The target was the catalytic subunit of molybdopterin synthase from Gammaproteobacteria, an enzyme of molybdenum cofactor biosynthesis. Its site combined a helical face with neighbouring loops and exposed strands, and the binder was a 64-residue miniprotein that laid its own strands across that surface.

The target sequence was: MMSTRINCQVQHDDFDVAAVYQTLQQTPLCGAVVLFVGLVRQQFDGQLQALELEHYPQMTEKAMRKIAQEACERFDIHALEVIHRVGVLAPQDQIVLVGAAAPHRSDAFAAAQFLMDFLKNQVPIWKKVHVLEQGAPQAQWVDIKQSDIQAAARWQFQTT

The starting binder was: RRPLIIRIQNLPGLTIIFIFREGDAIPALAYFIDEDAPDGTEVFYYREKKEIITEEEFERLLNQ

The two are predicted to dock like this:
């Protein structure tokens, strides 16, 4: 039985998507690699100055690893890379990378979507937006969106 | 002294408890239980100082 390789990181520094792809590409017996990269989207009519992300040390990392392990139990995945940034990010900065290598594309796509749905809602990472409102700086913590809650709910866990 | 709101997240093998003051968007305190660990490892977090704290200090902060 082959063991699945899981790498989960929470980090301030940017990540190199091409390097992560090359690592996933080397996974034996896989016919598909799926990568998802989340970016800071400019909003508020161009007035977003920064997205600030705060995590809970040990809790965030452990939550990410538990979700990644669940993905590997649900889907036939041979390697999984999850990198989430924290700290202050500018518009168009990379936030998160999820990469999955699998024998078949359906499992690779499903694992990536599963992880992103939970990363948005269940993993403890808090967002503060820094915006200019009429030229004045404002900062506000963002509440969890209803659409993110619904996305995570479709992956309901079964106790058996 | 605003009331405390408790939110519980159940993840595979992990229970996370967030404690908010009513009206706040982020928790003041949090802790988790690793259900896969043999003794149910617990970690207690104080957001204001961004640090892991002891269970005794966590209980003291709850009672403020």
């Amino acid at each position: 039985m082959m063991s699945t390789r899981i790498n989960c990181q929470v980090q301030h520094d940017d990540f190199d998507v091409a390097a992560v792809y090359q690592t996933l590409q080397q996974t034996p017996l896989c016919g598909a690699v799926v990568l998802f990269v989340g970016l800071v989207r400019q909003q508020f009519d161009g007035q977003l100055q920064a997205l600030e992300l705060e995590h809970y040390p040990q809790m965030t990392e452990k939550a990410m690893r538990k979700i990644a392990q669940e993905a590997c139990e649900r889907f036939d995945i041979h390697a999984l890379e999850v990198i989430h940034r924290v700290g202050v990010l500018a518009p168009q900065d990379q936030i998160v990378l999820v990469g999955a290598a699998a024998p078949h594309r359906s499992d690779a796509f499903a694992a990536a979507q599963f992880l992103m749905d939970f990363l948005k809602n269940q993993v403890p990472i808090w967002k503060k937006v820094h915006v200019l409102e009429q030229g004045a700086p404002q900062a506000q913590w963002v509440d969890i969106k209803q659409s993110d809650i619904q996305a995570a709910a479709r992956w309901q866990f079964q106790t058996t | 002294r605003r009331p405390l709101i408790i939110r519980i997240q159940n993840l595979p093998g992990l229970t996370i408890i967030f404690i908010f003051r009513e009206g706040d968007a982020i928790p003041a305190l949090a802790y988790f239980i690793d259900e896969d660990a043999p003794d149910g490892t617990e970690v207690f977090y104080y957001r204001e100082k961004k640090e892991i704290i002891t269970e005794e200090e966590f209980e003291r902060l709850l009672n403020q």

All the structures and binding effects here were computed by a model, so take them as plausible guesses and not as measurements.

At the start, binder L11 and L14 lay against the target helix bearing A63, while binder F18, I26 and P27 gathered around target W126. Binder D34 formed salt bridges with target K62 and K66. A script chose the edits, building each variant on the best design so far, which I'll call the current lead.

Variant 1 was I26A, in a binder loop where the isoleucine rested against target W126 and W141. The predicted change in binding was a decrease. Alanine only grazed W126 and no longer reached W141, so a methyl group was probably too small to cover those broad rings.

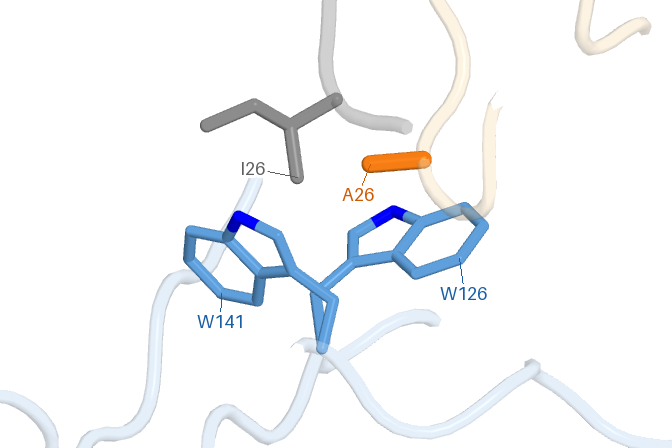
Binder edit I26A beside target W126 and W141, with the old side chain in gray, the new one in orange and target residues in blue. Only one of the repeated predictions is pictured each time, with dashes for its possible hydrogen bonds; the text goes by what most predictions agree on, which may be fewer bonds.

Variant 2 moved next door with A25I, where the alanine only brushed target W126, W141 and D143. As a result, predicted affinity was gained. Isoleucine settled against W141 and D143, and binder P27 picked up a backbone hydrogen bond to target Y56. The larger side chain plausibly filled space that alanine had left open. This became the current lead.

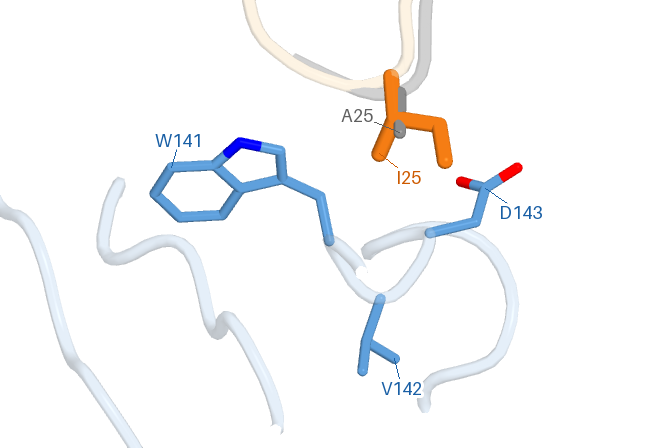
Binder edit A25I with target W141, V142 and D143.

Variant 3 combined L14V, F18E, I25V and D34Y. On the target, the leucine had touched K62, A63 and K66, the phenylalanine P124 and W126, and the isoleucine W141 and D143, while the aspartate paired with K62 and K66. This binder was predicted to underperform the current lead by a wide margin. Binder V25 stayed on target W141, but V14 kept only target A63, E18 left target P124 despite gaining a hydrogen bond to Y56, and Y34 could not form salt bridges. Lost nonpolar cover and lost charge pairing may both have contributed.

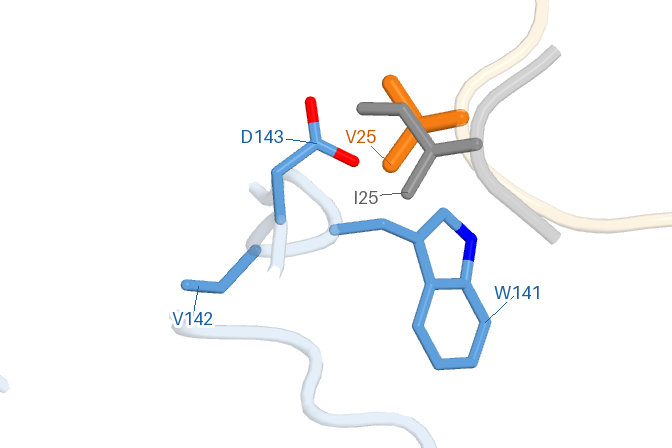
Binder edit I25V with target W141, V142 and D143.

Variant 4 carried L11Y, G13E, F32L and K50Y. The leucine had sat against target A63, I67 and Q122, and the phenylalanine against target Q58, M59 and K62. The glycine and lysine had only skimmed target K66 and E54, respectively. The modelled change in binding was a large decrease. No reliable placement emerged, so there were no new contacts to explain it.

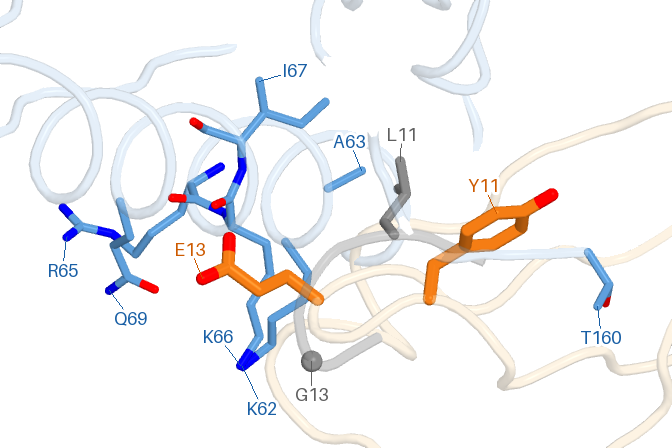
Binder edits L11Y and G13E, laid onto the earlier pose, near target K62, A63, K66 and I67.

Variant 5 was I26Q alone, again replacing the isoleucine on target W126 and W141. With this edit, computed affinity was lost. Glutamine kept both tryptophans and added a hydrogen bond to target E54, but the bond from binder P27 to target Y56 disappeared, as did the contact of binder I25 with target D143. Perhaps the new polar contact did not repay the disturbance to the loop.

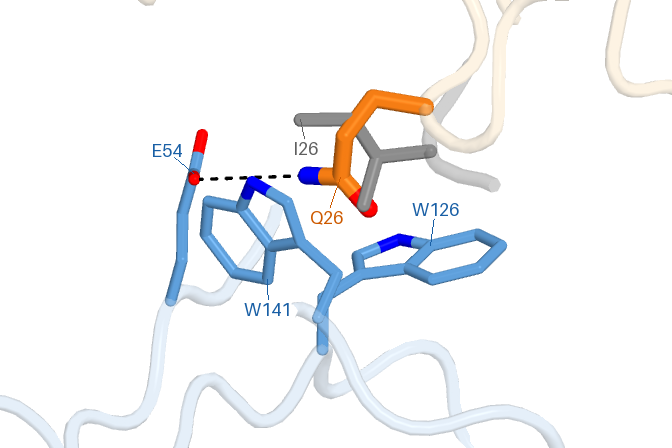
Binder edit I26Q with target E54, W126 and W141.

Variant 6 joined that same I26Q to F44V, E51Q and I52P. Binder I26 had covered the two tryptophans and I52 had touched target Q58, while binder F44 and E51 had no lasting contact. This binder was predicted to outbind the current lead by a wide margin. The pose shifted: Q26 lay on target W141, V44 reached target M59, and binder F32 gained target Y56 and P124. Binder Q51 and P52 made no consistent contact. Since I26Q alone had been unfavourable, the gain presumably depended on the other edits and the new seating. All four were carried forward.

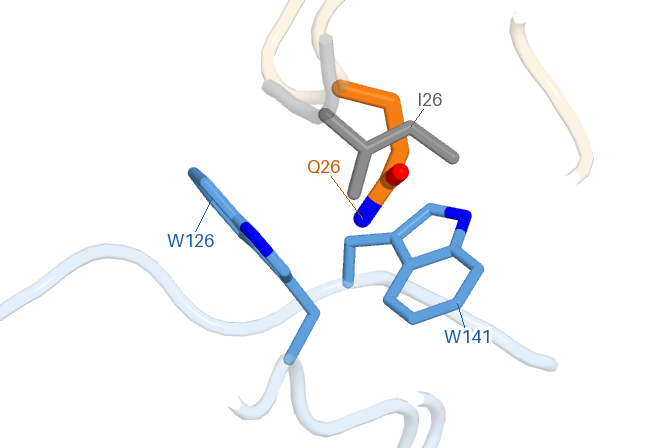
Binder edit I26Q with target W126 and W141.

Variant 7 was Y46F. In the new pose, this binder tyrosine lay against target Y56 and M59 and hydrogen-bonded to the backbone of target P57. The predicted effect on binding was a decrease. Phenylalanine kept the ring contacts but lost that bond. Binder E42 also lost its hydrogen bond to target Q58, and binder K49 replaced K50 as the partner of target E54. The hydroxyl therefore seemed to help position this edge of the interface.

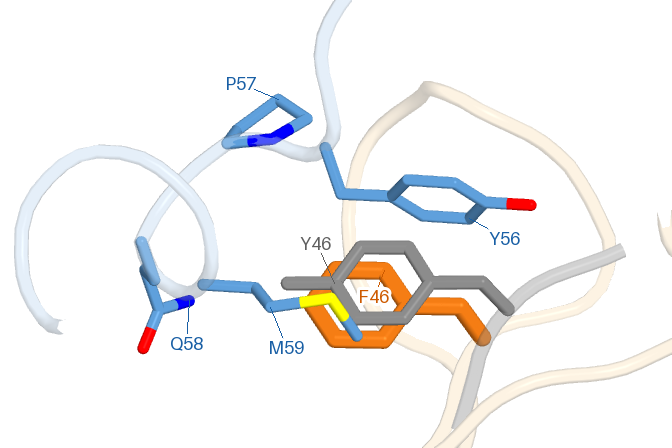
Binder edit Y46F with target Y56, P57, Q58 and M59.

Variant 8 brought together I16E, D34Y and V44M. The isoleucine had touched target P124, the aspartate had paired with target K62 and K66, and the valine had touched target M59. As a result of these edits, much predicted affinity was lost. Binder E16 stayed on P124, Y34 leaned on the lysines without salt bridges, and M44 spread to target Q58, which lost its bond to binder E42. Putting a charge against nonpolar surface while removing one from between the lysines was likely a poor trade.

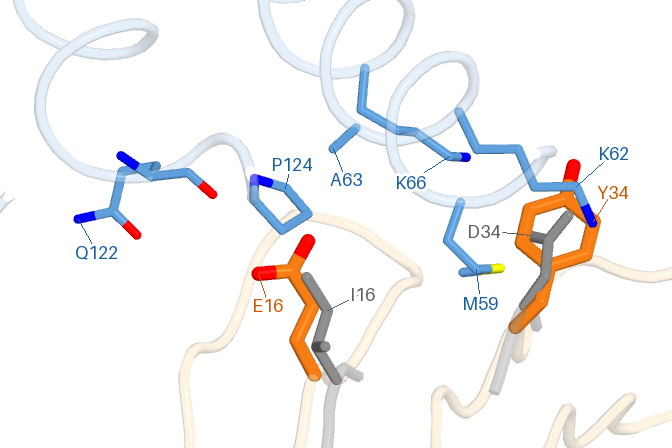
Binder edits D34Y and I16E near target M59, K62, K66 and P124.

Variant 9 made L11H, P27A, E42Q and K50H. The leucine had contacted target A63, I67 and Q122, and the proline target W126. The glutamate had bonded to target Q58 and K62, and the lysine had stretched along target H55, Y56 and W126 while pairing with E54. In the prediction, this binder fell far short of the current lead. The model could not place it with confidence, though weakened charge pairing and a more polar side chain at binder position 11 were plausible causes.

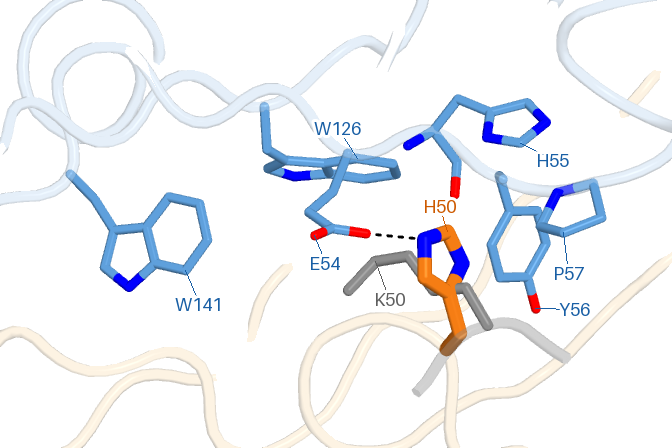
Binder edit K50H with target E54, H55, Y56 and W126.

Variant 10 combined I25V, F32Y and Y46F. The isoleucine had rested on target W141, the phenylalanine on target Y56, M59 and P124, and the tyrosine on target Y56 and M59, with its bond to P57. The computed change in binding was a decrease. Binder V25 kept W141, Y32 moved toward target Q58 and K62, and F46 again lacked the backbone bond. That missing hydroxyl might have been enough to explain the result, leaving the other edits hard to judge.

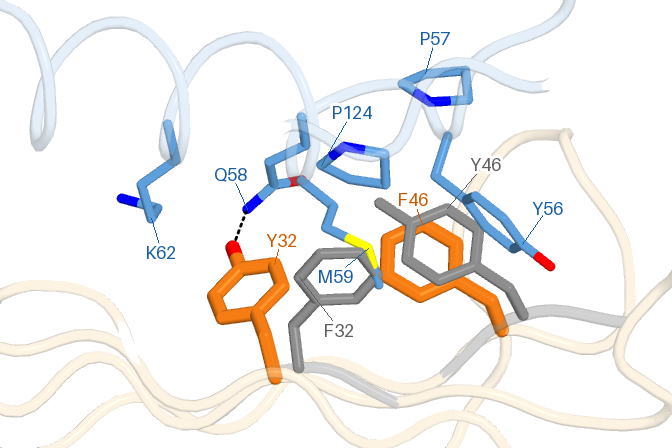
Binder edits F32Y and Y46F among target Y56, P57, Q58, M59, K62 and P124.

Variant 11 carried Q9N, F32V and K50I. The glutamine had hydrogen-bonded to the backbone of target Q122, the phenylalanine had covered target Y56, M59 and P124, and the lysine had paired with target E54. With these edits, expected affinity dropped steeply. No trustworthy pose remained to inspect, but all three side chains were shorter and may have failed to reach their partners.

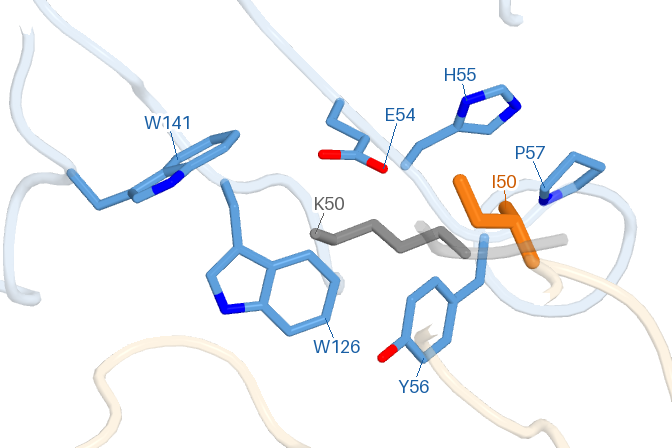
Binder edit K50I with target E54, H55, Y56 and W126.

Variant 12 introduced Q9A, I25H, D34Y and Y46V. The old residues had supplied, in order, the bond to target Q122, the contact with W141, the salt bridges to K62 and K66, and the bond to P57. This binder was predicted to trail the current lead badly. Its placement was uncertain, so I can only suggest that giving up several polar anchors together was too costly.

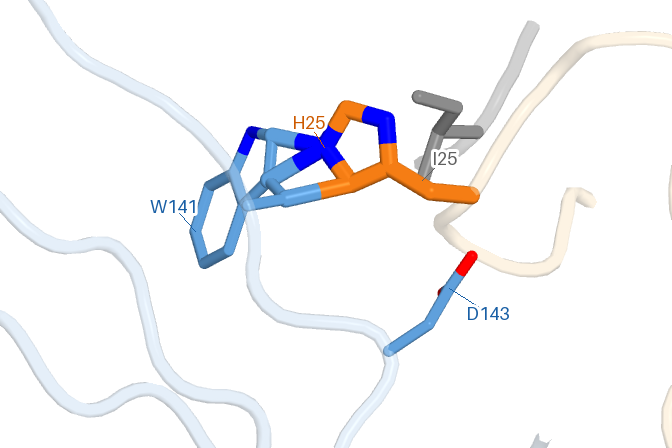
Binder edit I25H with target W141 and D143.

Variant 13 made R7K, P12F and F20Y. The arginine had only brushed target W126 and I144, the proline had grazed target K66 and E70, and the phenylalanine had rested on W126. The predicted change in binding was an increase. Binder F12 now nestled against target K66, I67, E70, F114 and F118, while binder K7 had no steady partner and Y20 hardly reached W126. Binder I16 and F18 also gained target M59. The new ring on a largely hydrophobic patch was the likeliest reason, although no variant isolated it. This became the current lead.

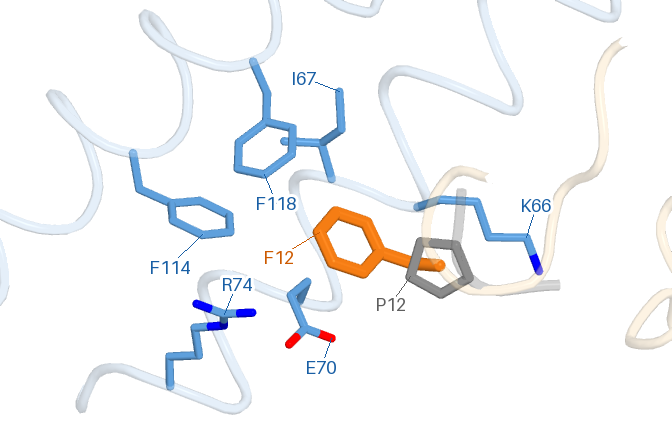
Binder edit P12F with target K66, I67, E70, R74, F114 and F118.

Variant 14 combined Y20D, D34I and Y46F. Binder Y20 had skimmed target W126, D34 had paired with target K62 and K66, and Y46 had bonded to the backbone of target P57 and M59. As a result, a great deal of predicted affinity was lost. The model found no dependable pose, but the new side chains could have made neither those salt bridges nor those hydrogen bonds.

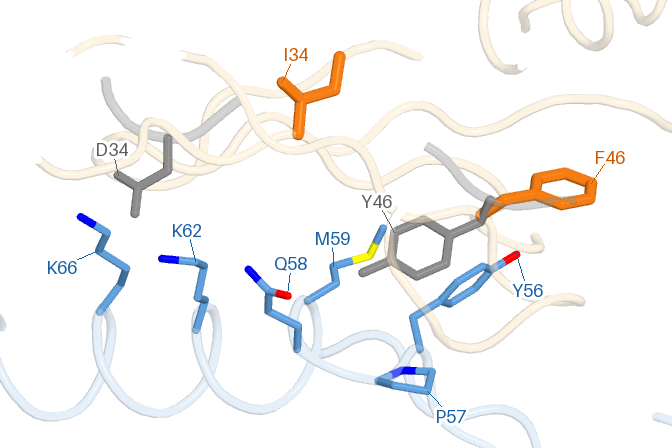
Binder edits Y46F and D34I, laid onto the earlier pose, near target Y56, P57, M59, K62 and K66.

Variant 15 was I25K, replacing the isoleucine on target W141. This binder roughly matched the current lead in predicted binding. Lysine made only glancing contact with target W126 and W141, which suggested that close packing here mattered less than it had in the original pose. The current lead kept its isoleucine.

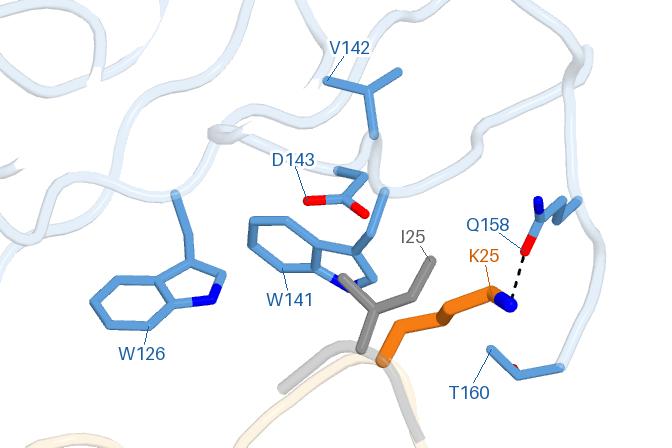
Binder edit I25K near target W126, W141 and D143.

Variant 16 carried L11F, L14F and K50L. Binder L11 had fitted against target A63, I67 and F118, L14 had lain on target K62, A63 and K66, and K50 had paired with target E54. The modelled change in binding was a large decrease. Binder F11 traded target F118 for Q122, and F14 reached target M59 as binder I16 and F18 lost it. Binder L50 kept the lysine's neighbours but not its salt bridge. Crowding along the helix and the missing charge were both possible causes.

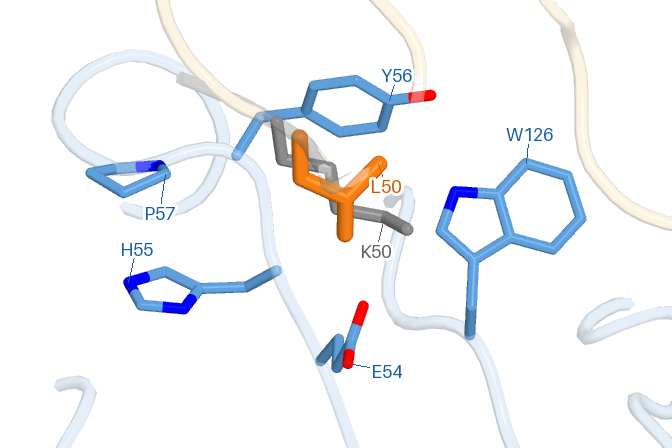
Binder edit K50L with target E54, H55, Y56 and W126.

Variant 17 made L11F, Y20R and P27M. The leucine had touched target A63, I67 and F118, the tyrosine had grazed target W126, and the proline had rested against it. With these edits, predicted affinity fell sharply. Binder F11 again swapped F118 for Q122, and neither R20 nor M27 held a contact. Binder I25 and Q26 also lost target W141 and W126, respectively, so the loop may have needed proline's rigidity to stay seated.

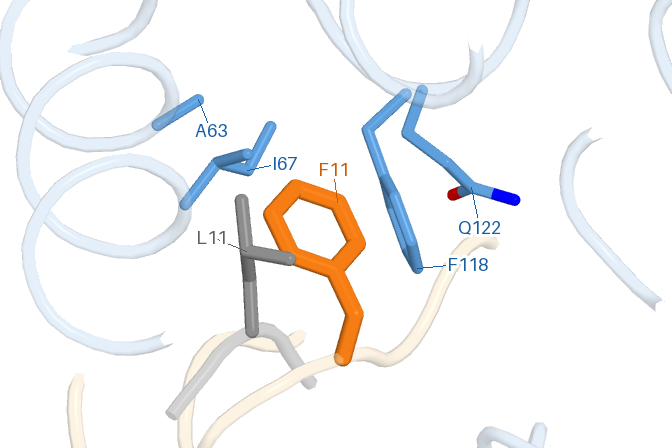
Binder edit L11F with target A63, I67, F118 and Q122.

The best design overall was variant 13, which carried R7K, P12F, F20Y, A25I, I26Q, F44V, E51Q and I52P. It had a confidently modelled interface and was predicted to bind far better than the start.

Its sequence was: RRPLIIKIQNLFGLTIIFIYREGDIQPALAYFIDEDAPDGTEVVYYREKKQPITEEEFERLLNQ

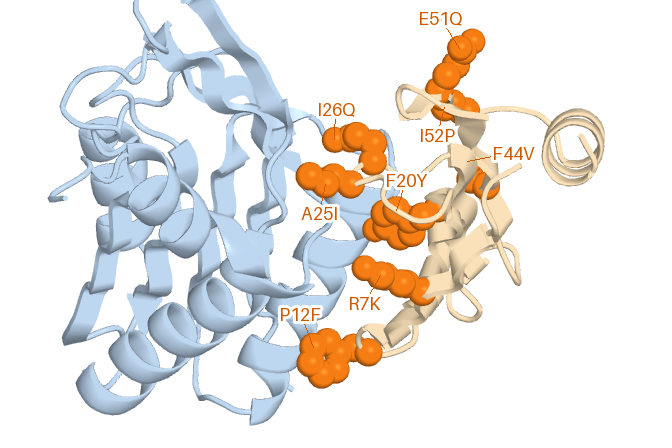
The whole final complex, with the target in pale blue, the binder in pale orange and side chains that differ from the start as orange spheres.

So what did this target want? On its helical face, the predictions favoured an aromatic ring at binder position 12, reaching target I67, F114 and F118, flanked by leucines at 11 and 14. In the middle, they favoured nonpolar binder I16, F18 and F32 around target M59. Target W126 and W141 were covered by the binder loop, with proline at 27, glutamine at 26 once the pose had shifted, and some freedom at 25.

Around that core, the predictions favoured matched polar partners: binder D34 for target K62 and K66, E42 for target Q58 and K62, K50 for target E54, and Q9 for target Q122. The clearest case was binder Y46, whose hydroxyl bonded to the target backbone.

The predictions argued against removing that hydroxyl, neutralising the salt bridges, putting rings at binder position 11, or placing acids at 16 and 18. Apart from the hydroxyl, those warnings came from variants with several edits, so they remained less certain for any one position.